The target is a TerB family tellurite resistance protein from Moorena: MNTNKTLLAFLLALSDLDTPLSKAENKMLAEIGDQLDAQPLAWERYTKPKLLEMIAANPKLNQRYQSYYKQLDTTVDIPPDYIPTEAEIQPVNTPSRTSIMRGHKPKSSPTSYDQQINNIVIVVSRTEQPEAAVKQLPLEKLKQFLGTSKK

The starting design is a 94-residue minibinder: NRVVRRFRRKLRRFVRKYGLERSYRYYYRKLRRALRSRNPMKRLDALMDIAWGIYLARYKRTRSRRRKEAYRRFFTEAQQAFEESKEELRRLLQ

A model of the two together, with the target as the first chain:
Amino acid sequence: MNTNKTLLAFLLALSDLDTPLSKAENKMLAEIGDQLDAQPLAWERYTKPKLLEMIAANPKLNQRYQSYYKQLDTTVDIPPDYIPTEAEIQPVNTPSRTSIMRGHKPKSSPTSYDQQINNIVIVVSRTEQPEAAVKQLPLEKLKQFLGTSKK
Amino acid sequence: NRVVRRFRRKLRRFVRKYGLERSYRYYYRKLRRALRSRNPMKRLDALMDIAWGIYLARYKRTRSRRRKEAYRRFFTEAQQAFEESKEELRRLLQ
């Protein structure tokens, strides 16, 4: 639950950036993506705080992140169709040994909302320009939904 | 505290299983202040921080897929034991 809001708010904030992430931010995001992929159990104690540190150090990213997080916190249900699917993330997916690659690993239990958001962050984190990669994802309807949601 | 001592024993067993004794001693020294805290929850947290520090240092440095997987398993086992211990300690302090 908390993973959904933090990672989703981050993706939305990243999609709003007009300037590239710095080299240090790209490196840190790549490390966060690797941790999400390799050690999902480290999220609450180690990986989430590292992501929040990165966001807090970037004023423009932080401003958008806090705004989206607040909107997500007051929203009851997000329709599943507003979360990009595996097919929709394929254009930004670089060849890799990630969980997104098919044919090698049997799928575990059905992917939850949280697992799909994790997968999106992992894919985006491995691109050369994550801020550009995330803009290729169909997030406009979600942004509109959050902007019209009252509570 | 018996919960903290039990977790430390489990962690040391994992450290031996994966051959990480030198790294364990290094991080134990670095975290000595937290490991001596009067608060048993802080001591438990510090022990888990040892496992994280070992994992990060070793996972980043190796190119071997087999070793990367071993270090990933080390952390996973430590984290699972930590969560069990944290829950037990929380109940004892209520």
């Amino acid at each position: 639950m908390n993973t959904n809001k933090t990672l989703l708010a981050f993706l939305l904030a990243l999609s709003d950036l007009d300037t590239p992430l710095s080299k240090a931010e790209n490196k840190m995001l790549a490390e966060i993506g690797d941790q999400l992929d390799a050690q999902p159990l480290a999220w609450e104690r180690y990986t989430k705080p590292k992501l929040l540190e990165m966001i807090a150090a970037n004023p423009k990213l932080n401003q958008r992140y806090q705004s989206y997080y607040k909107q997500l916190d007051t929203t009851v249900d997000i329709p599943p169709d507003y979360i990009p699917t595996e097919a929709e993330i394929q254009p930004v997916n670089t060849p890799s040994r990630t969980s997104i690659m098919r044919g090698h690993k049997p799928k575990s239990s059905p992917t939850s909302y949280d697992q799909q958001i994790n997968n999106i962050v992992i894919v985006v984190s491995r691109t050369e320009q994550p801020e550009a990669a995330v803009k290729q994802l169909p997030l406009e309807k979600l942004k509109q939904f959050l902007g019209t949601s009252k509570k | 505290n018996r919960v903290v001592r039990r977790f430390r024993r489990k962690l040391r067993r994992f450290v031996r299983k994966y051959g990480l004794e030198r790294s364990y001693r290094y991080y134990y020294r670095k975290l000595r202040r937290a490991l001596r805290s009067r608060n048993p929850m802080k001591r438990l947290d510090a022990l888990m921080d040892i496992a994280w520090g070992i994992y990060l240092a070793r996972y980043k440095r190796t190119r071997s897929r087999r070793r990367k997987e071993a270090y990933r398993r080390f952390f996973t086992e430590a984290q699972q034991a930590f969560e069990e211990s944290k829950e037990e300690l929380r109940r004892l302090l209520q």

The site runs from target Gln35 to Tyr46 and is mostly helical, with Gln39 in a loop. It offers small nonpolar surfaces at Ala38 and Ala42, larger ones at Leu41 and Tyr46, and a positive charge at Arg45. The binder faces it with helices 3 and 4.

All structures and outcomes here are computed, not measured. Each round changes the best design so far, called the template, and is compared with it.

Round 1 combines Met48Gln, Phe75Val and Thr76Tyr. Met48, on binder helix 3, rests against target Tyr46. On helix 4, Phe75 covers target Gln39, Ala42 and Tyr46, while Thr76 hydrogen-bonds to that glutamine. Introduced together, these changes are predicted to impair binding severely, so the template stays. No reliable bound arrangement emerges. Lost nonpolar contact is a plausible cause, but no single change can be blamed.

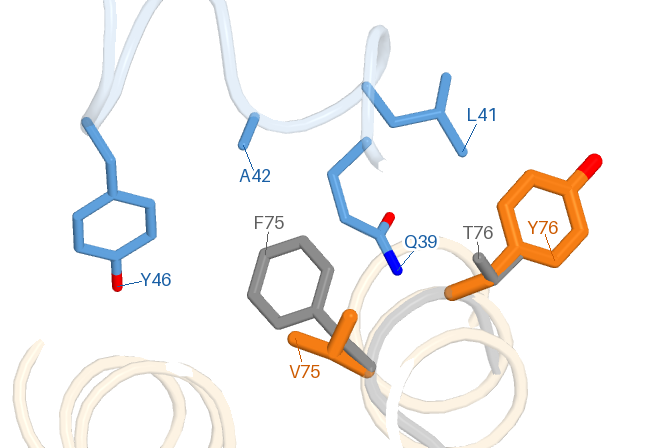
Phe75Val and Thr76Tyr overlaid on the template pose, with old side chains gray, new ones orange, and target Gln39, Leu41, Ala42 and Tyr46 blue. Here and below, any dashes link polar atoms that lie close in one sampled model; some don't hold up in repeat predictions, and the text doesn't count them.

Round 2 makes Thr76Leu, Gln79His and Phe82Tyr along helix 4, where the old residues meet target Gln39, Leu41 and Arg45, respectively. The set is predicted to benefit binding and becomes the template. The new side chains only graze the target. Elsewhere, binder Tyr55 gains a hydrogen bond to the target Ala38 backbone and Leu56 settles against target Gln35, while binder Arg72 and Phe75 lose some contacts. The gain may reflect a small shift in seating.

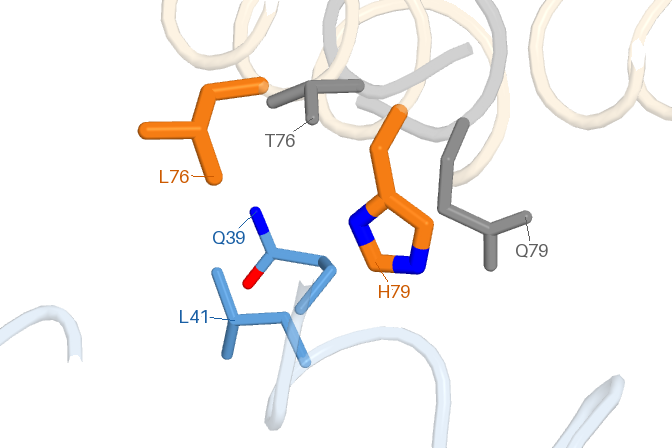
Thr76Leu and Gln79His beside target Gln39 and Leu41.

Round 3 brings Asp49Tyr, Trp52Gln and Arg65Tyr. On helix 3, Asp49 forms a salt bridge with target Arg45 and hydrogen-bonds to target Tyr46, while Trp52 spans target Gln35, Ala42 and Tyr46. Arg65, on helix 4, brushes target His104. This mutant's predicted binding is greatly diminished. It cannot be placed with confidence, perhaps because a charge pair and a broad ring disappear together.

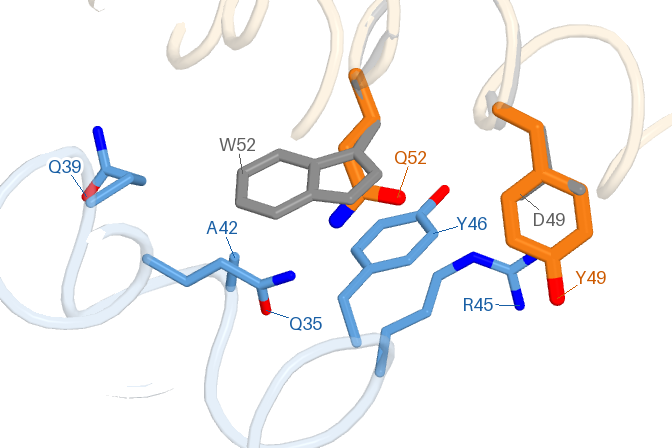
Trp52Gln and Asp49Tyr overlaid on the template pose near target Gln35, Ala42, Arg45 and Tyr46.

Round 4 tries Tyr59Glu, Arg72Leu and Tyr82Gly. Binder Tyr59 leans on target Ala38, while Arg72 and Tyr82 lightly touch target Gln39 and Arg45, respectively. Changed this way, the binder is expected to bind far less strongly, and no dependable complex is found. Glycine may loosen helix 4, and glutamate is a poor partner for alanine, but these effects cannot be separated.

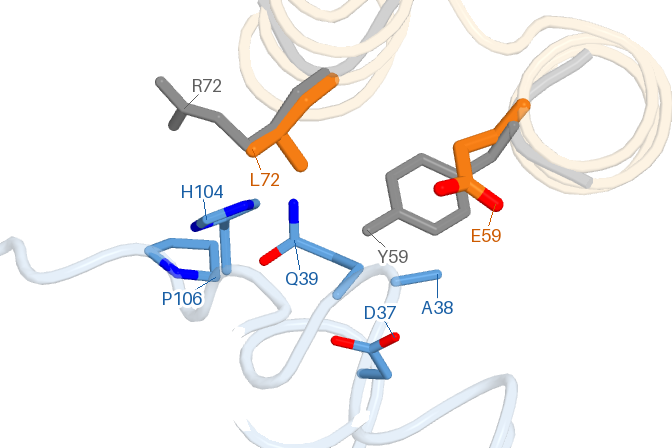
Arg72Leu and Tyr59Glu overlaid on the template pose near target Asp37, Ala38 and Gln39.

Round 5 makes Leu56Pro in helix 3, where the leucine lies against target Gln35. The change sharply lowers predicted affinity and leaves the docking uncertain. Proline lacks the backbone NH used in helical hydrogen bonding, so it probably distorts this helix.

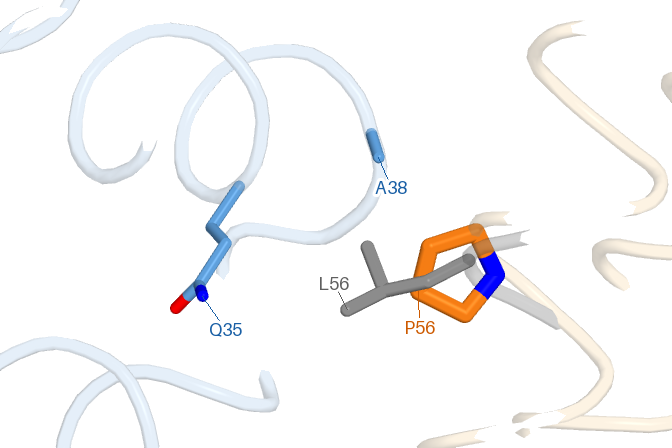
Leu56Pro overlaid on the template pose beside target Gln35 and Ala38.

Round 6 tests Tyr82Leu, replacing a ring that only skims target Arg45. Introduced alone, it greatly impairs modelled binding, with no trustworthy pose. So light a contact does not explain so large a loss, though a flat ring may suit arginine's planar, charged end better than leucine does.

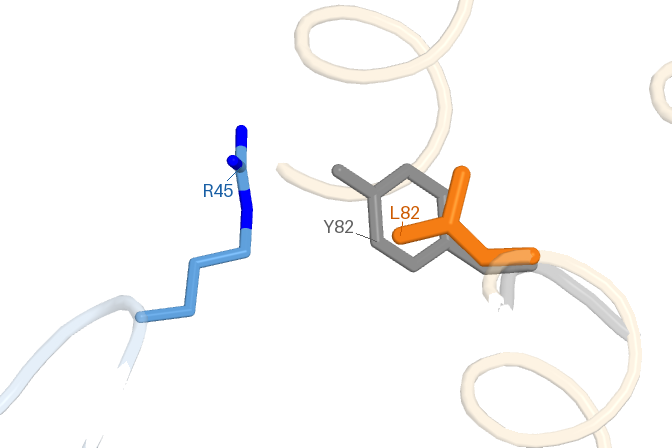
Tyr82Leu overlaid on the template pose beside target Arg45.

Round 7 combines Asp49Val, Leu76Phe and Tyr82His. Binder Asp49 bonds to target Arg45 and Tyr46, Leu76 grazes target Gln39 and Leu41, and Tyr82 grazes target Arg45. The combination is predicted to be highly detrimental, and its placement is unresolved. Valine cannot make aspartate's polar side-chain contacts, although the other changes may contribute.

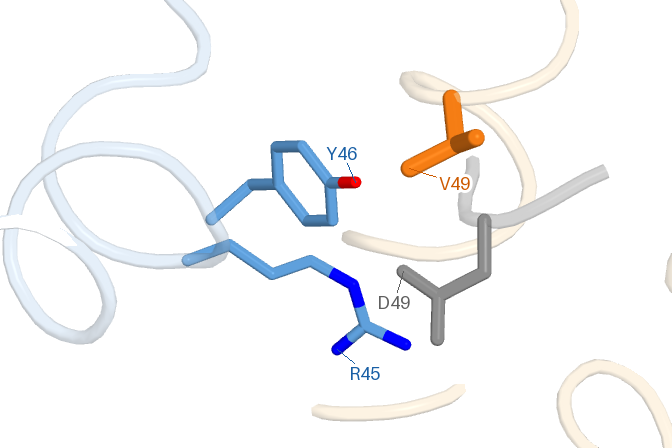
Asp49Val beside target Arg45 and Tyr46.

Round 8 makes Tyr55Phe on helix 3. The tyrosine lies against target Ala38 and Gln39 and hydrogen-bonds to that alanine's backbone. The mutant's predicted binding is greatly enhanced, and it becomes the template. Phenylalanine keeps the packing, while binder Arg72 now hydrogen-bonds to the target Ala38 backbone. Removing the hydroxyl may make room for another donor, a reminder that an existing hydrogen bond need not be the best available.

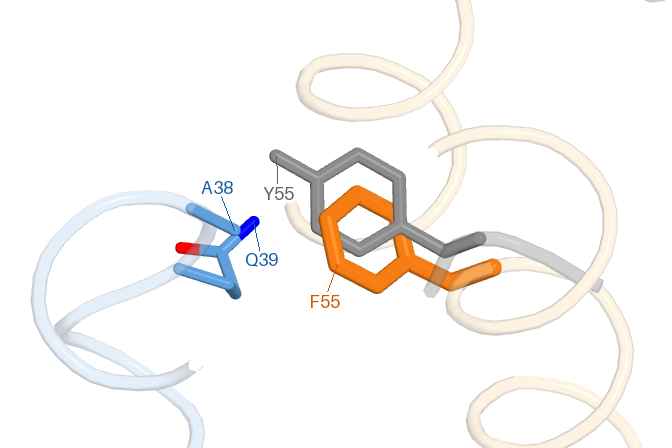
Tyr55Phe beside target Ala38 and Gln39.

Round 9 tries Asp49Glu, lengthening the acid that engages target Arg45 and Tyr46. With this change, the binder is expected to bind much less strongly, and no convincing pose remains. The charge is the same, which suggests that reach and geometry matter here.

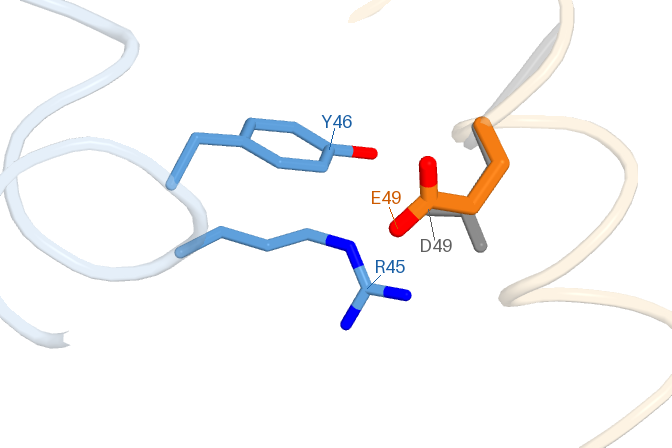
Asp49Glu overlaid on the template pose beside target Arg45 and Tyr46.

Round 10 makes Trp52Val, replacing the ring across target Gln35, Ala42 and Tyr46. This lowers computed affinity steeply and gives no reliable complex. Valine is probably too small to bridge those residues.

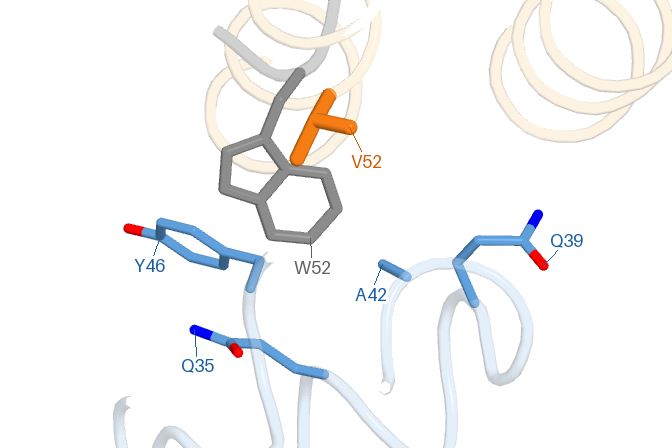
Trp52Val beside target Gln35, Gln39, Ala42 and Tyr46.

Round 11 tests Leu76Thr, returning to the starting residue where leucine now rests on target Leu41. Introduced here, it improves predicted binding and joins the template. Threonine keeps that contact, and binder His79 gains a hydrogen bond to the target Leu41 backbone, perhaps because its smaller neighbour allows a closer approach. This hints that Thr76Leu did not drive the gain in round 2.

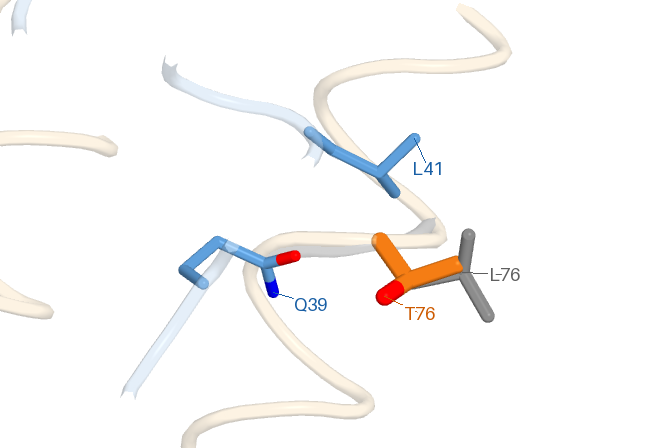
Leu76Thr beside target Gln39 and Leu41, with the old binder overlaid on the new pose.

Round 12 makes Asp45Glu on helix 3. The binder's aspartate meets target Arg45 through packing, a backbone hydrogen bond and a salt bridge. The change is predicted to be roughly neutral and is not kept. Glutamate loses only the salt bridge, so that bridge appears dispensable.

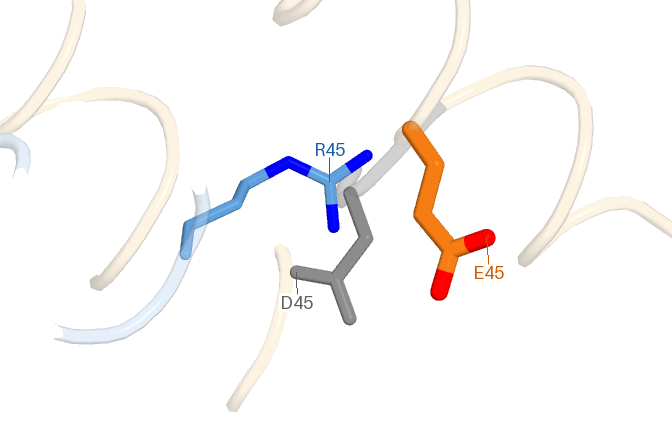
Asp45Glu beside target Arg45.

Round 13 combines Asp45Ser, Phe55Gly and Phe75Leu. Binder Asp45 pairs with target Arg45, Phe55 covers target Ala38 and Gln39, and Phe75 sits among target Gln39, Leu41, Ala42 and Tyr46. Modelled binding of this mutant is much diminished, with no credible docking. Removing both rings probably strips away important packing.

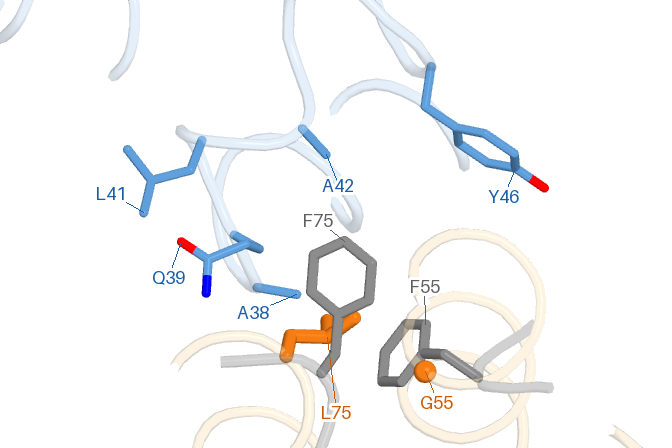
Phe75Leu and Phe55Gly beside target Ala38, Gln39, Leu41, Ala42 and Tyr46.

Round 14 takes Phe75Leu alone, within that same cluster of target residues. So changed, the binder is expected to bind far less strongly, again without a settled pose. This change is therefore damaging by itself. Leucine is also hydrophobic, so the ring's size and shape seem to count.

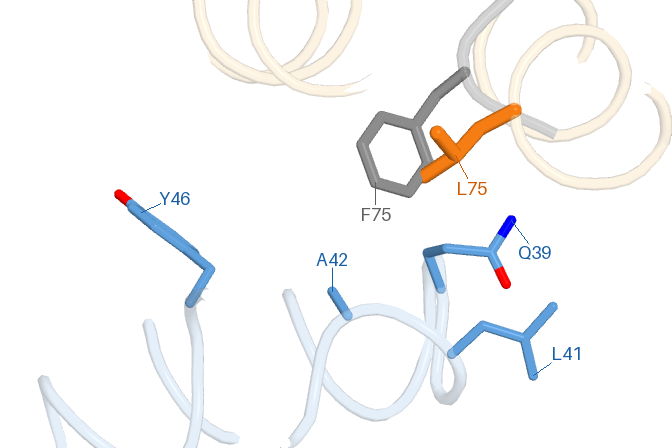
Phe75Leu beside target Gln39, Leu41, Ala42 and Tyr46.

Round 15 makes Asn39Asp at a binder loop position with no lasting target contact. It leaves predicted affinity about unchanged and is not carried forward. The aspartate finds no steady partner either, which likely explains the tolerance. Binder His79 loses its hydrogen bond to target Leu41, so that bond alone may not explain round 11.

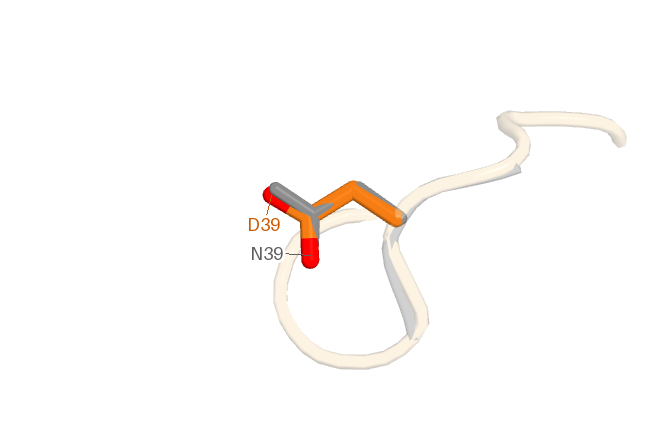
Asn39Asp, with the old binder overlaid on the new pose and no target residue close enough to draw.

Round 16 isolates Phe75Val, replacing the ring among target Gln39, Leu41, Ala42 and Tyr46. Introduced into the template, it severely impairs predicted binding, and the pose becomes unreliable. Like leucine, valine presumably leaves this space underfilled.

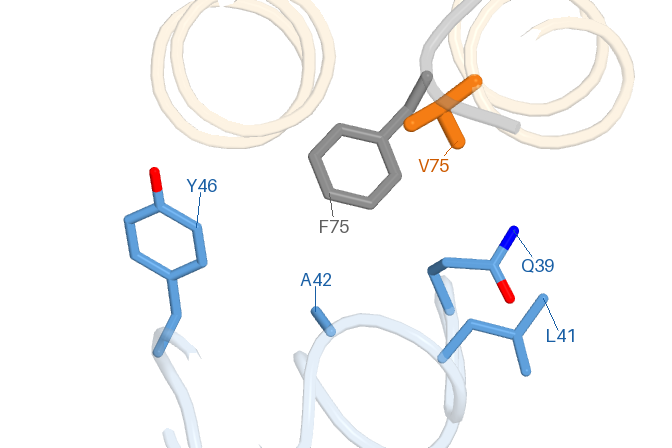
Phe75Val beside target Gln39, Leu41, Ala42 and Tyr46.

Round 17 repeats Trp52Val with binder Thr76 in place, the tryptophan still touching target Gln35, Ala42 and Tyr46. Relative to this template too, it is predicted to be strongly detrimental, with no secure placement. Threonine apparently cannot compensate for the missing ring.

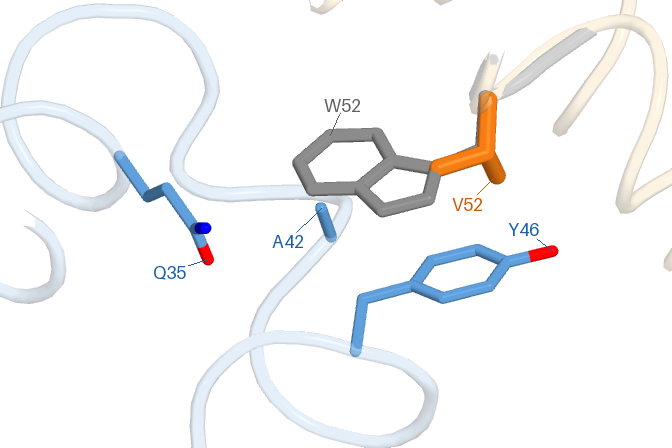
Trp52Val overlaid on the template pose beside target Gln35, Ala42 and Tyr46.

Round 18 tries Asp49Lys, reversing the charge that faces target Arg45 and Tyr46. The mutant's predicted binding is diminished, so the template stays. Lysine retains only the backbone hydrogen bond to target Tyr46. Binder Asp45 and His79 lose hydrogen bonds, Leu56 gains contact with target Gln35, and binder Lys86 comes near the like-charged target Arg45. Repulsion probably contributes, yet glutamate cost more on an earlier template, a difference that charge cannot explain.

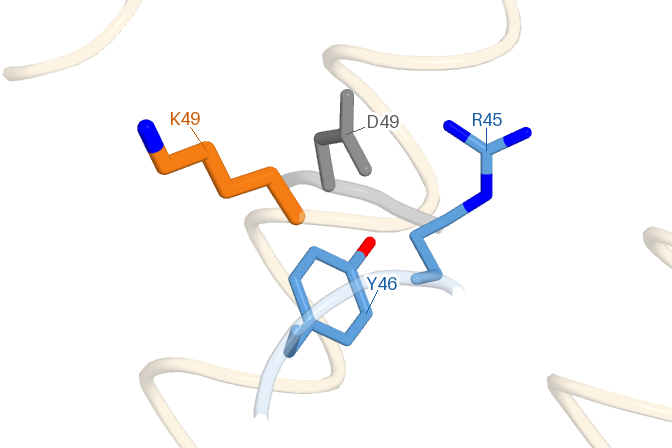
Asp49Lys beside target Arg45 and Tyr46.

The best design overall is the round 11 template, which differs from the start by Tyr55Phe, Gln79His and Phe82Tyr. It is predicted to bind far better than the start, through a confidently modelled interface.

Its sequence is: NRVVRRFRRKLRRFVRKYGLERSYRYYYRKLRRALRSRNPMKRLDALMDIAWGIFLARYKRTRSRRRKEAYRRFFTEAHQAYEESKEELRRLLQ

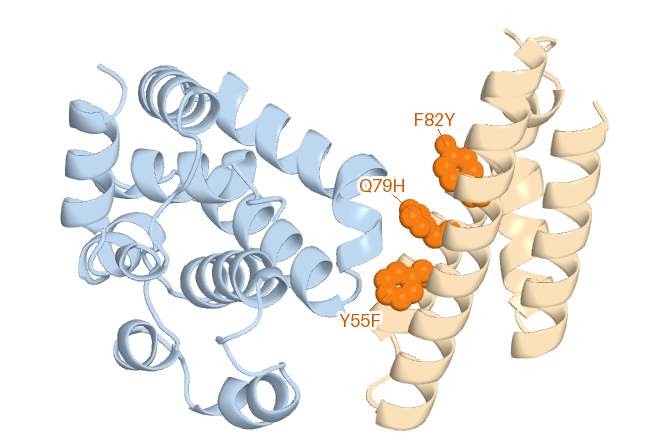
The final complex, with the target pale blue, the binder pale orange, and Tyr55Phe, Gln79His and Phe82Tyr as orange spheres.

For this target, the predictions favor an aromatic core on two intact binder helices: Trp52 across target Gln35, Ala42 and Tyr46, Phe75 among target Gln39, Leu41, Ala42 and Tyr46, and phenylalanine rather than tyrosine at binder position 55, against target Ala38 and Gln39. Beside that core they favor Asp49, whose short acidic side chain engages both target Arg45 and Tyr46.

At the edges, threonine is preferred to leucine at binder position 76 and tyrosine to leucine at 82, while either acid serves at 45. Binder His79 reaches the target Leu41 backbone, though its contribution is never isolated. The predictions argue against trading the core rings for smaller aliphatic side chains, lengthening Asp49 or reversing its charge, and putting proline into helix 3.